Side-chain replacements in a minibinder against an AtuA-like ferredoxin-fold protein

Target, an AtuA-like ferredoxin-fold domain-containing protein from the Terrabacteria group: MALVQLSEIAQTRSGDKGDSSDVSIFAQNKELYEIFKQEITEERVFEHFKQLVTGPVQRFEMDNLLALKFLIDGALAGGASQSLRSDSLGKCFGSNLLRMKIEVPDHILAGAKCFRYPN

Starting binder, 77 residues: SRAAERAAAFPGFSEEQKARARAIFDRSGVPPEVQEAFLNAGPGIESVSDEERWGIVDAVIERYSQDALREFIRAIQ

The predicted pose of the binder on its target:
Amino acid sequence: MALVQLSEIAQTRSGDKGDSSDVSIFAQNKELYEIFKQEITEERVFEHFKQLVTGPVQRFEMDNLLALKFLIDGALAGGASQSLRSDSLGKCFGSNLLRMKIEVPDHILAGAKCFRYPN
Amino acid sequence: SRAAERAAAFPGFSEEQKARARAIFDRSGVPPEVQEAFLNAGPGIESVSDEERWGIVDAVIERYSQDALREFIRAIQ
């Protein structure tokens, strides 16, 4: 087991709909996708964003795309434009999610492509 | 070992699942070619580029109401 930051092994996309935000994360392969389902829970995502969001986090599983989609309510209710407009808010929930760390079995991690994101 | 070591490949959506999803997509104005790309994705997905997967997700997610998106996701689960 290794503790891995999601940015090393995954990519995300985020978008906005009204006062909600959605974030999708893509796994490289089926084995990582099952680890993502085990490790990236609604509870952990809520805890990760708890200082920025007021609503619940709902997870949706797109097994055909090896992707998880999170719908985060209350993420954009004026806060980003007032006091939470810093560097990684609003449209950057996807980049922020990539800061989360998860436990990955070593043999699965060895089979994964390592991504590095510019500073 | 974890459940990831025994994970099965996604078998594809059933025709009933596709019919339900198409009805939702049609009401939301999703172009038919986008619907088919999403609904037929799965087999061989590990060889599909991230850009192609992003394109399918973005076309569905960015253009439609949160209620339509929720209804769609529930229809395929």
């Amino acid at each position: 087991m290794a503790l891995v930051q999601l940015s090393e092994i995954a990519q995300t996309r985020s978008g906005d709909k009204g006062d909600s935000s959605d974030v999708s994360i893509f796994a490289q392969n089926k084995e990582l996708y099952e680890i993502f389902k085990q490790e990236i829970t609604e509870e952990r995502v809520f805890e990760h964003f708890k200082q920025l969001v007021t609503g619940p986090v709902q997870r949706f599983e797109m097994d055909n795309l090896l992707a998880l989609k999170f719908l985060i309510d209350g993420a954009l209710a004026g806060g980003a434009s007032q006091s939470l407009r810093s560097d990684s808010l609003g449209k950057c929930f996807g980049s922020n999610l990539l800061r989360m760390k998860i436990e990955v079995p070593d043999h699965i991690l060895a089979g994964a492509k390592c991504f590095r994101y510019p500073n | 070992s974890r459940a990831a070591e025994r994970a099965a490949a996604f078998p594809g959506f059933s025709e009933e699942q596709k019919a339900r999803a198409r009805a939702i997509f049609d009401r939301s104005g999703v172009p038919p070619e986008v619907q088919e790309a999403f609904l037929n994705a799965g087999p061989g997905i590990e060889s599909v580029s991230d850009e192609e997967r992003w394109g399918i997700v973005d076309a569905v997610i960015e253009r439609y109401s949160q209620d339509a998106l929720r209804e769609f996701i529930r229809a395929i689960q």

The site lay across the target's strands and adjoining helical segments. There the target offered nonpolar surface at F26, F60, M62, L65 and L71, alongside polar and charged groups at Q11, R13, K17, D22, N64 and D73. Below, residues belong to the binder unless assigned to the target.

Every structure and binding outcome here came from computation rather than experiment. Each trial was made on the current lead, initially the starting binder, and its replacements were carried forward only where stated.

Trial 1. In the R53→E variant, predicted binding was weaker than in the current lead. R53, in helix 4, had rested on target F26 and hydrogen-bonded to the backbone of target A27 and L65. The variant could not be placed reliably, plausibly because glutamate is shorter and cannot donate hydrogen bonds to backbone carbonyls.

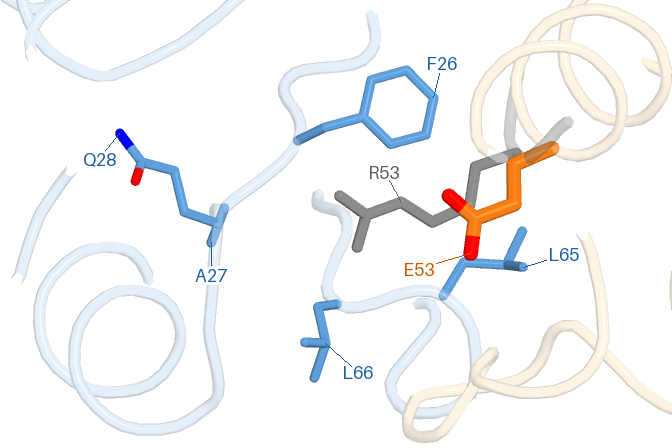
R53→E laid onto the earlier pose near target F26, A27 and L65, with the old side chain gray, the new one orange and target residues blue. The close-ups each come from a single predicted structure, whose polar contacts are dashed; the text counts only contacts that most of the models share.

Trial 2. E46→Y, Q66→L and I73→S left the design a weaker predicted binder. Loop residue E46 had met target N29 and K30, while in helix 5, Q66 had touched target K17 and I73 target F60. The variant's position was uncertain. Serine may have covered the aromatic ring poorly, but its effect was not isolated.

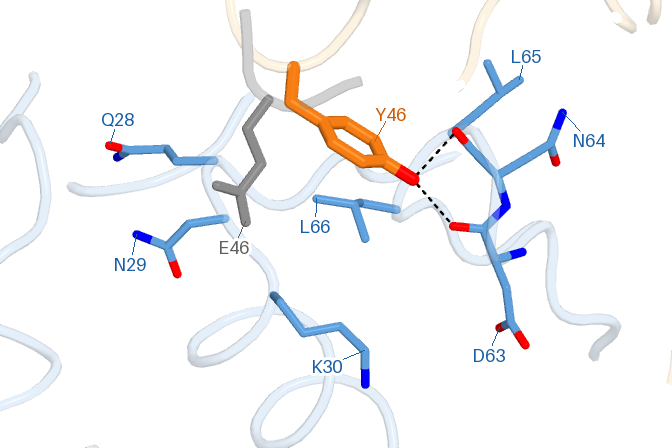
E46→Y near target Q28, N29 and K30.

Trial 3. With the current lead as the baseline, V48→Y, I61→N and Q66→M raised predicted affinity, and all three were carried forward. In helix 4, N61 traded isoleucine's contact with target K69 for a hydrogen bond to target D22. M66 kept the contact with target K17 and also reached target S20 and L71, as a flexible nonpolar chain can. Either gain may have offset the loss of E62's backbone bond to target K17. Loop position 48 made no lasting contact before or after.

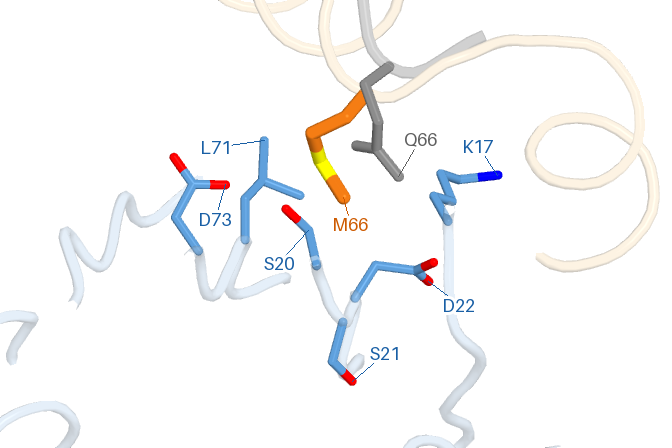
Q66→M near target K17, S20 and L71.

Trial 4. In the variant with P11→T, W54→M and I56→Y, modelled binding was weaker than in the current lead. Methionine met the same target residues as tryptophan: Q11, R13 and F26. Position 56 in helix 4 lost its hold on target L65, position 11 stopped grazing target N64, and A41's backbone bond to that asparagine disappeared. Tyrosine perhaps fitted the leucine surface less well than compact isoleucine.

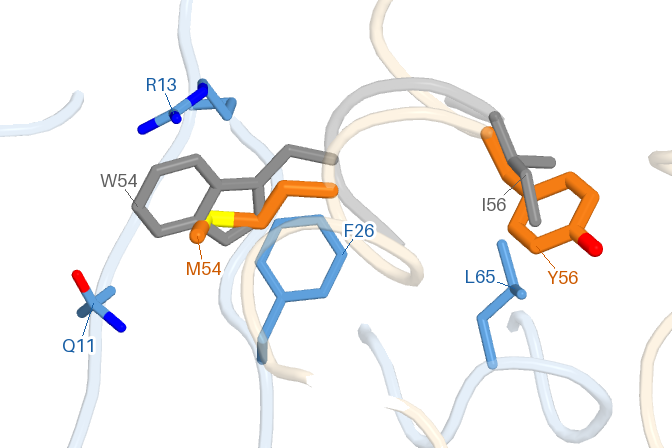
W54→M and I56→Y with target Q11, R13, F26 and L65.

Trial 5. F10→Y, A41→L and Y64→W, all in loops, left the design a weaker predicted binder. Where F10 had only brushed target K30, Y10 lay against target K30, Y33, D63 and L66 and hydrogen-bonded to target E34. However, the binder shifted: positions 38 and 41 lost backbone bonds to target N64, position 64 lost its bond to target K17, and I56 left target L65. The new patch apparently did not repay those losses.

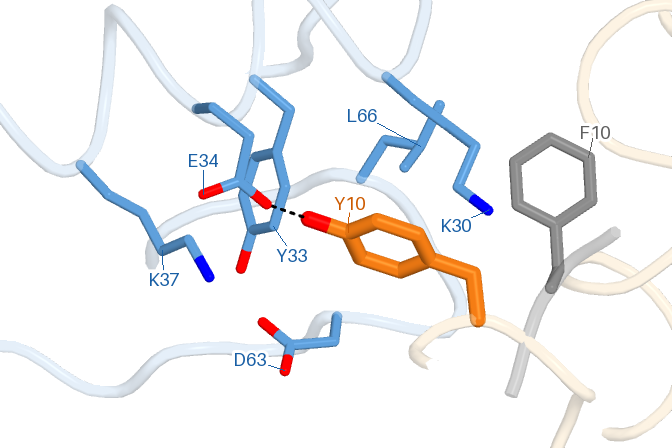
F10→Y among target K30, Y33, E34 and D63.

Trial 6. Relative to the current lead, F10→N, D50→N and V57→F lowered computed affinity. N10 bonded to the backbone of target N64, N50 engaged target Q11 and F115, and F57 extended valine's contacts from target F26 and M62 to target L65 and A67. Meanwhile F38 and A41 lost their backbone bonds to target N64, and R53 came off target F26. The larger ring may have displaced useful neighbors.

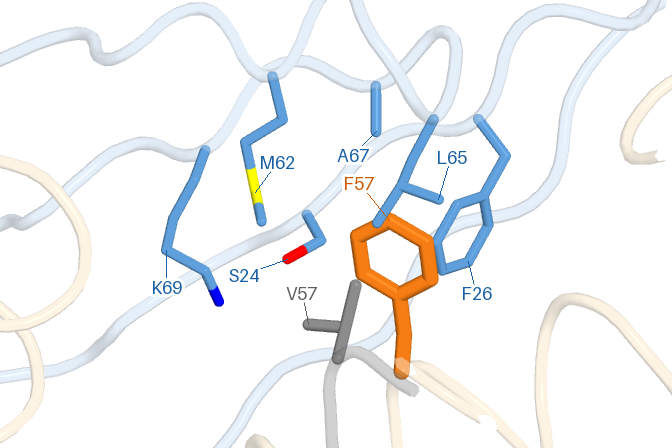
V57→F near target F26, M62, L65 and A67.

Trial 7. In the variant with A41→Q, E46→Y and F72→I, predicted binding was far weaker than in the current lead. A41 had sat against target L65 with its backbone bonded to target N64, E46 had made only glancing contact, and F72 in helix 5 had met target F60. No dependable complex emerged, so loop crowding and lost aromatic contact remained conjectures.

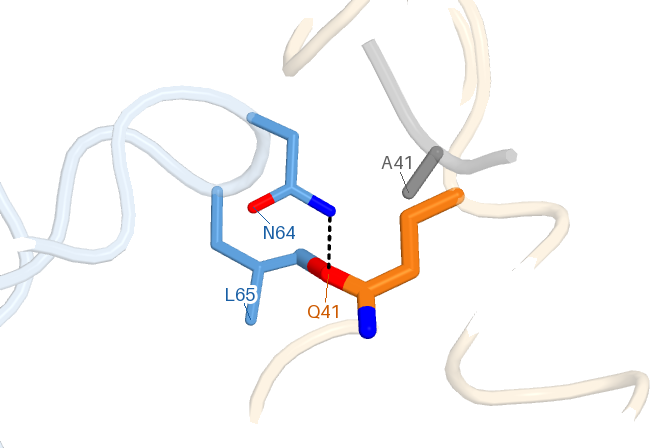
A41→Q beside target N64 and L65.

Trial 8. R53→L, F72→W and I76→Q left the design a far weaker predicted binder, without a well-defined placement. Leucine could not supply arginine's hydrogen bonds to the target backbone, consistent with trial 1. F72 and I76 had both leaned on target F60, so added bulk and polarity there may also have contributed.

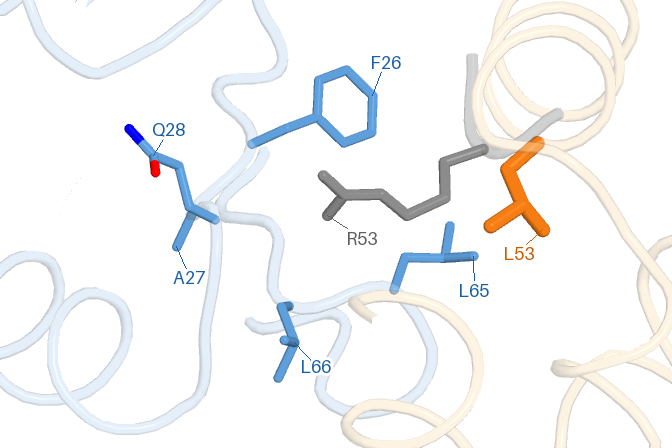
R53→L near target F26, A27 and L65.

Trial 9. Against the current lead, W54→F kept predicted affinity near baseline, and the lead stayed unchanged. In helix 4, phenylalanine lay against target Q11, R13 and F26, as tryptophan had. The smaller aromatic ring seemed sufficient.

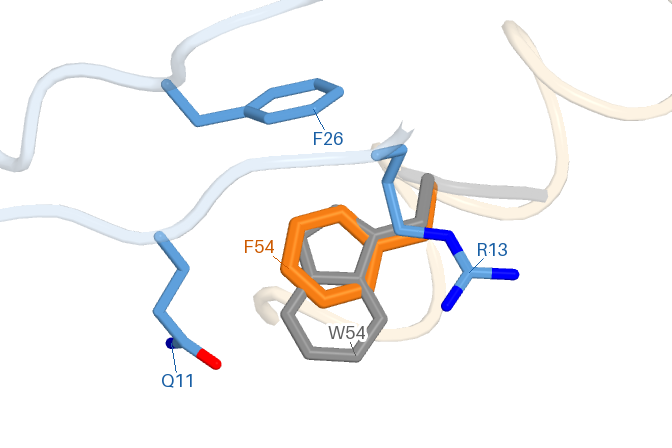
W54→F with target Q11, R13 and F26.

Trial 10. In the variant with F38→A, D50→N and D58→L, modelled binding was far weaker than in the current lead. F38 in helix 3 had covered target M62 and L65, D50 had grazed target F115, and D58 in helix 4 had formed a salt bridge with target R13. The new contacts were unresolved, but removing both a large ring and a charge pair was a likely cause.

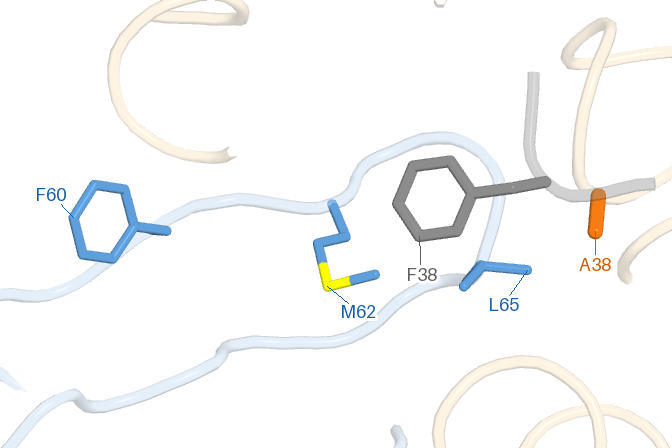
F38→A near target F60, M62 and L65.

Trial 11. I56→V, D58→G and I73→V left the design a much weaker predicted binder, with no trustworthy docking position. The valines shortened side chains that had reached target L65 and F60. Glycine removed the charge paired with target R13 and may also have loosened helix 4.

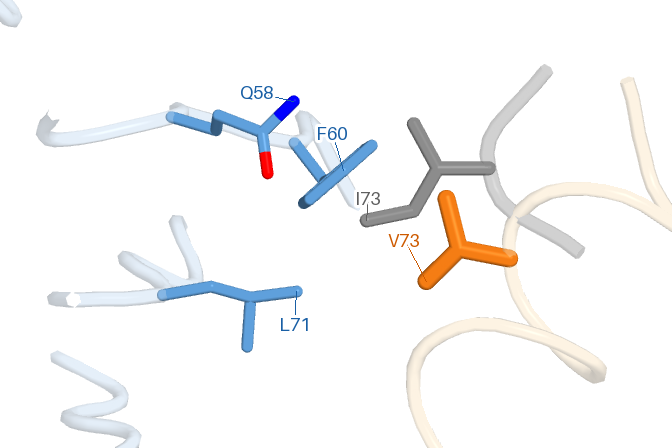
I73→V near target Q58, F60 and L71.

Trial 12. With the current lead as the baseline, I45→S, W54→F and V57→I lowered expected affinity. Loop position 45 exchanged nonpolar contact with target L65 and L66 for a hydrogen bond to the backbone of target Q28. I57 added target L65, and L69 moved from target K69 to target K17. Since W54→F alone had been neutral, suspicion fell on the other replacements, particularly the loss of the loop's hydrophobic cover.

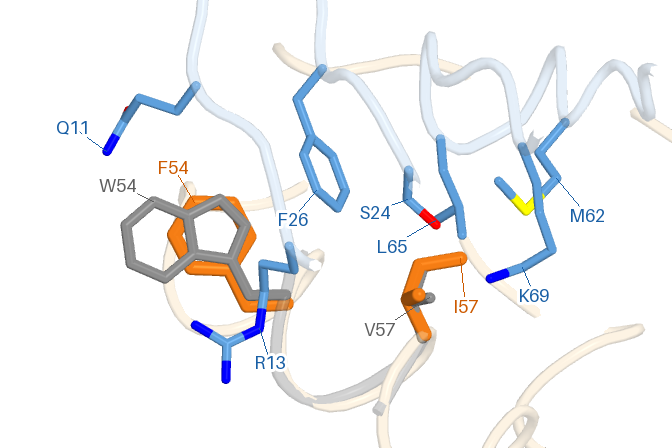
V57→I and W54→F with target R13, F26, M62 and L65.

Trial 13. In the variant with A41→P, A68→N and F72→V, predicted binding was far weaker than in the current lead. A41 had engaged target N64 and L65, and F72 target F60, whereas A68 had no stable partner. The complex could not be modelled with confidence. As in trials 7 and 8, F72 had been replaced, which suggested a role for its ring without establishing one.

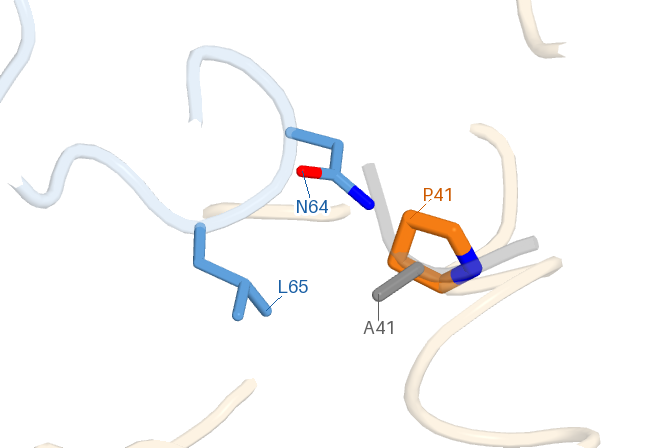
A41→P beside target N64 and L65.

Trial 14. I73→L left the design a far stronger predicted binder and was carried forward. Isoleucine had touched only target F60, whereas leucine nestled among target F60, M62, K69 and L71. Nearby, L69 gained target K17, R74 met target F60, and Q77 bonded to the backbone of target E61, although A41 lost its bond to target N64. Moving the side-chain branch outward probably let helix 5 seat more fully on the strands.

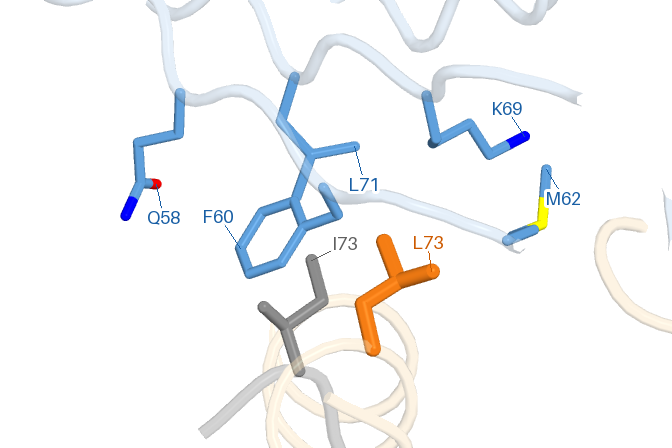
I73→L among target F60, M62, K69 and L71.

Trial 15. Relative to the current lead, A41→P, V57→I and R70→A sharply lowered computed affinity. R70 in helix 5 had hydrogen-bonded to target Q58, lain along target L71 and formed a salt bridge with target D73, while alanine merely skimmed the surface. Position 57 slipped from target F26 and M62 to target L65, and position 41 stayed marginal. Losing arginine was a plausible cause, though not an isolated one.

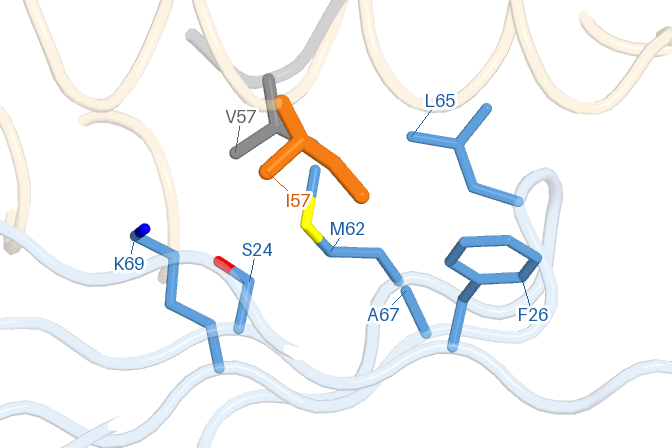
V57→I near target F26, M62 and L65.

Trial 16. In the variant with A41→P, W54→D and M66→I, modelled binding was weaker than in the current lead. P41 settled against target N64 and L65, D54 added a salt bridge to target R13, and I66 retained methionine's partners. These local contacts did not explain the decline. Losses elsewhere may have mattered, as F10 left target N64, L69 left target L71 and L73 left target M62.

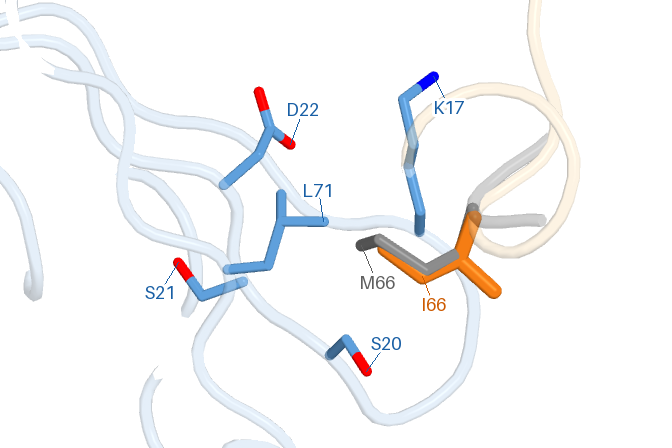
M66→I near target K17, S20 and L71.

Trial 17. E46→I, W54→F and V60→M left the design a stronger predicted binder, and all were kept. Position 46 gave up target N29, K30 and L66, F54 added target Q11 to tryptophan's contacts, and position 60 still had no steady partner. G42 gained a backbone-to-backbone bond with target N64, D50 bonded to target Q11 and R53 settled on target L65, while I45 and F38 lost some nonpolar contact. The loop may have rearranged favorably, but no single replacement could be credited.

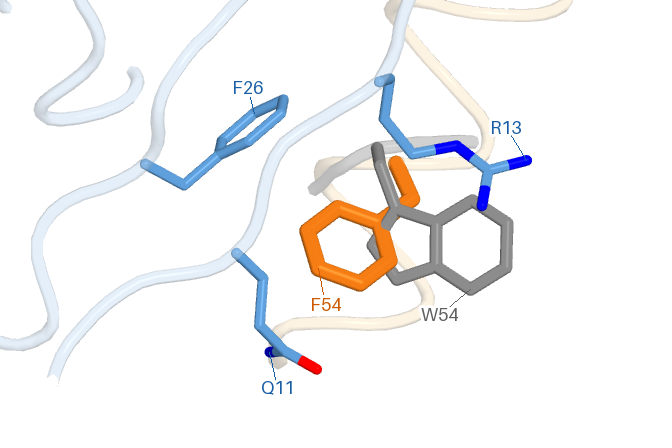
W54→F beside target Q11, R13 and F26.

The trial 17 variant ranked best overall, with predicted binding far stronger than at the start. It carried E46→I, V48→Y, W54→F, V60→M, I61→N, Q66→M and I73→L, and its interface was modelled with confidence.

Final binder: SRAAERAAAFPGFSEEQKARARAIFDRSGVPPEVQEAFLNAGPGIISYSDEERFGIVDAMNERYSMDALREFLRAIQ

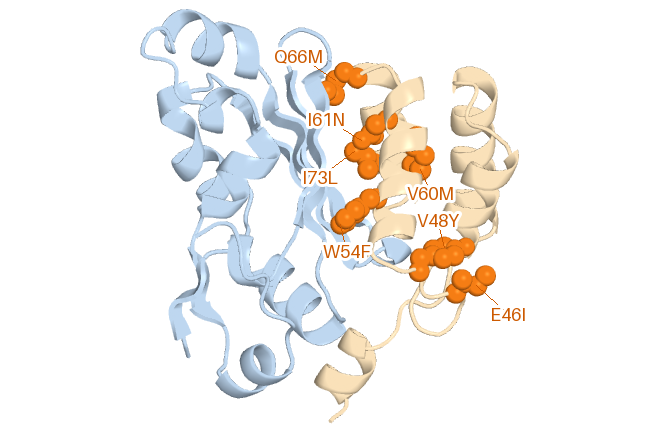
The whole final complex, with the target pale blue, the binder pale orange and side chains that differ from the start as orange spheres.

For this target, the predictions most clearly favored leucine at 73, over the patch around target F60, M62 and L71, and arginine at 53, bonding to the target backbone beside target F26. Either phenylalanine or tryptophan served at 54. Less directly, grouped replacements supported the charges of D58 and R70 opposite target R13 and D73, a small polar N61 facing target D22, and a flexible M66 reaching target L71. They also supported retaining aromatic F38 and F72 and compact V57.

The predictions disfavored reversing the charge at 53, and combinations that removed either salt bridge, shrank residue 73 or enlarged residue 57. Extra local contacts tended not to help when they came at the expense of those around target F26, M62, N64 and L65.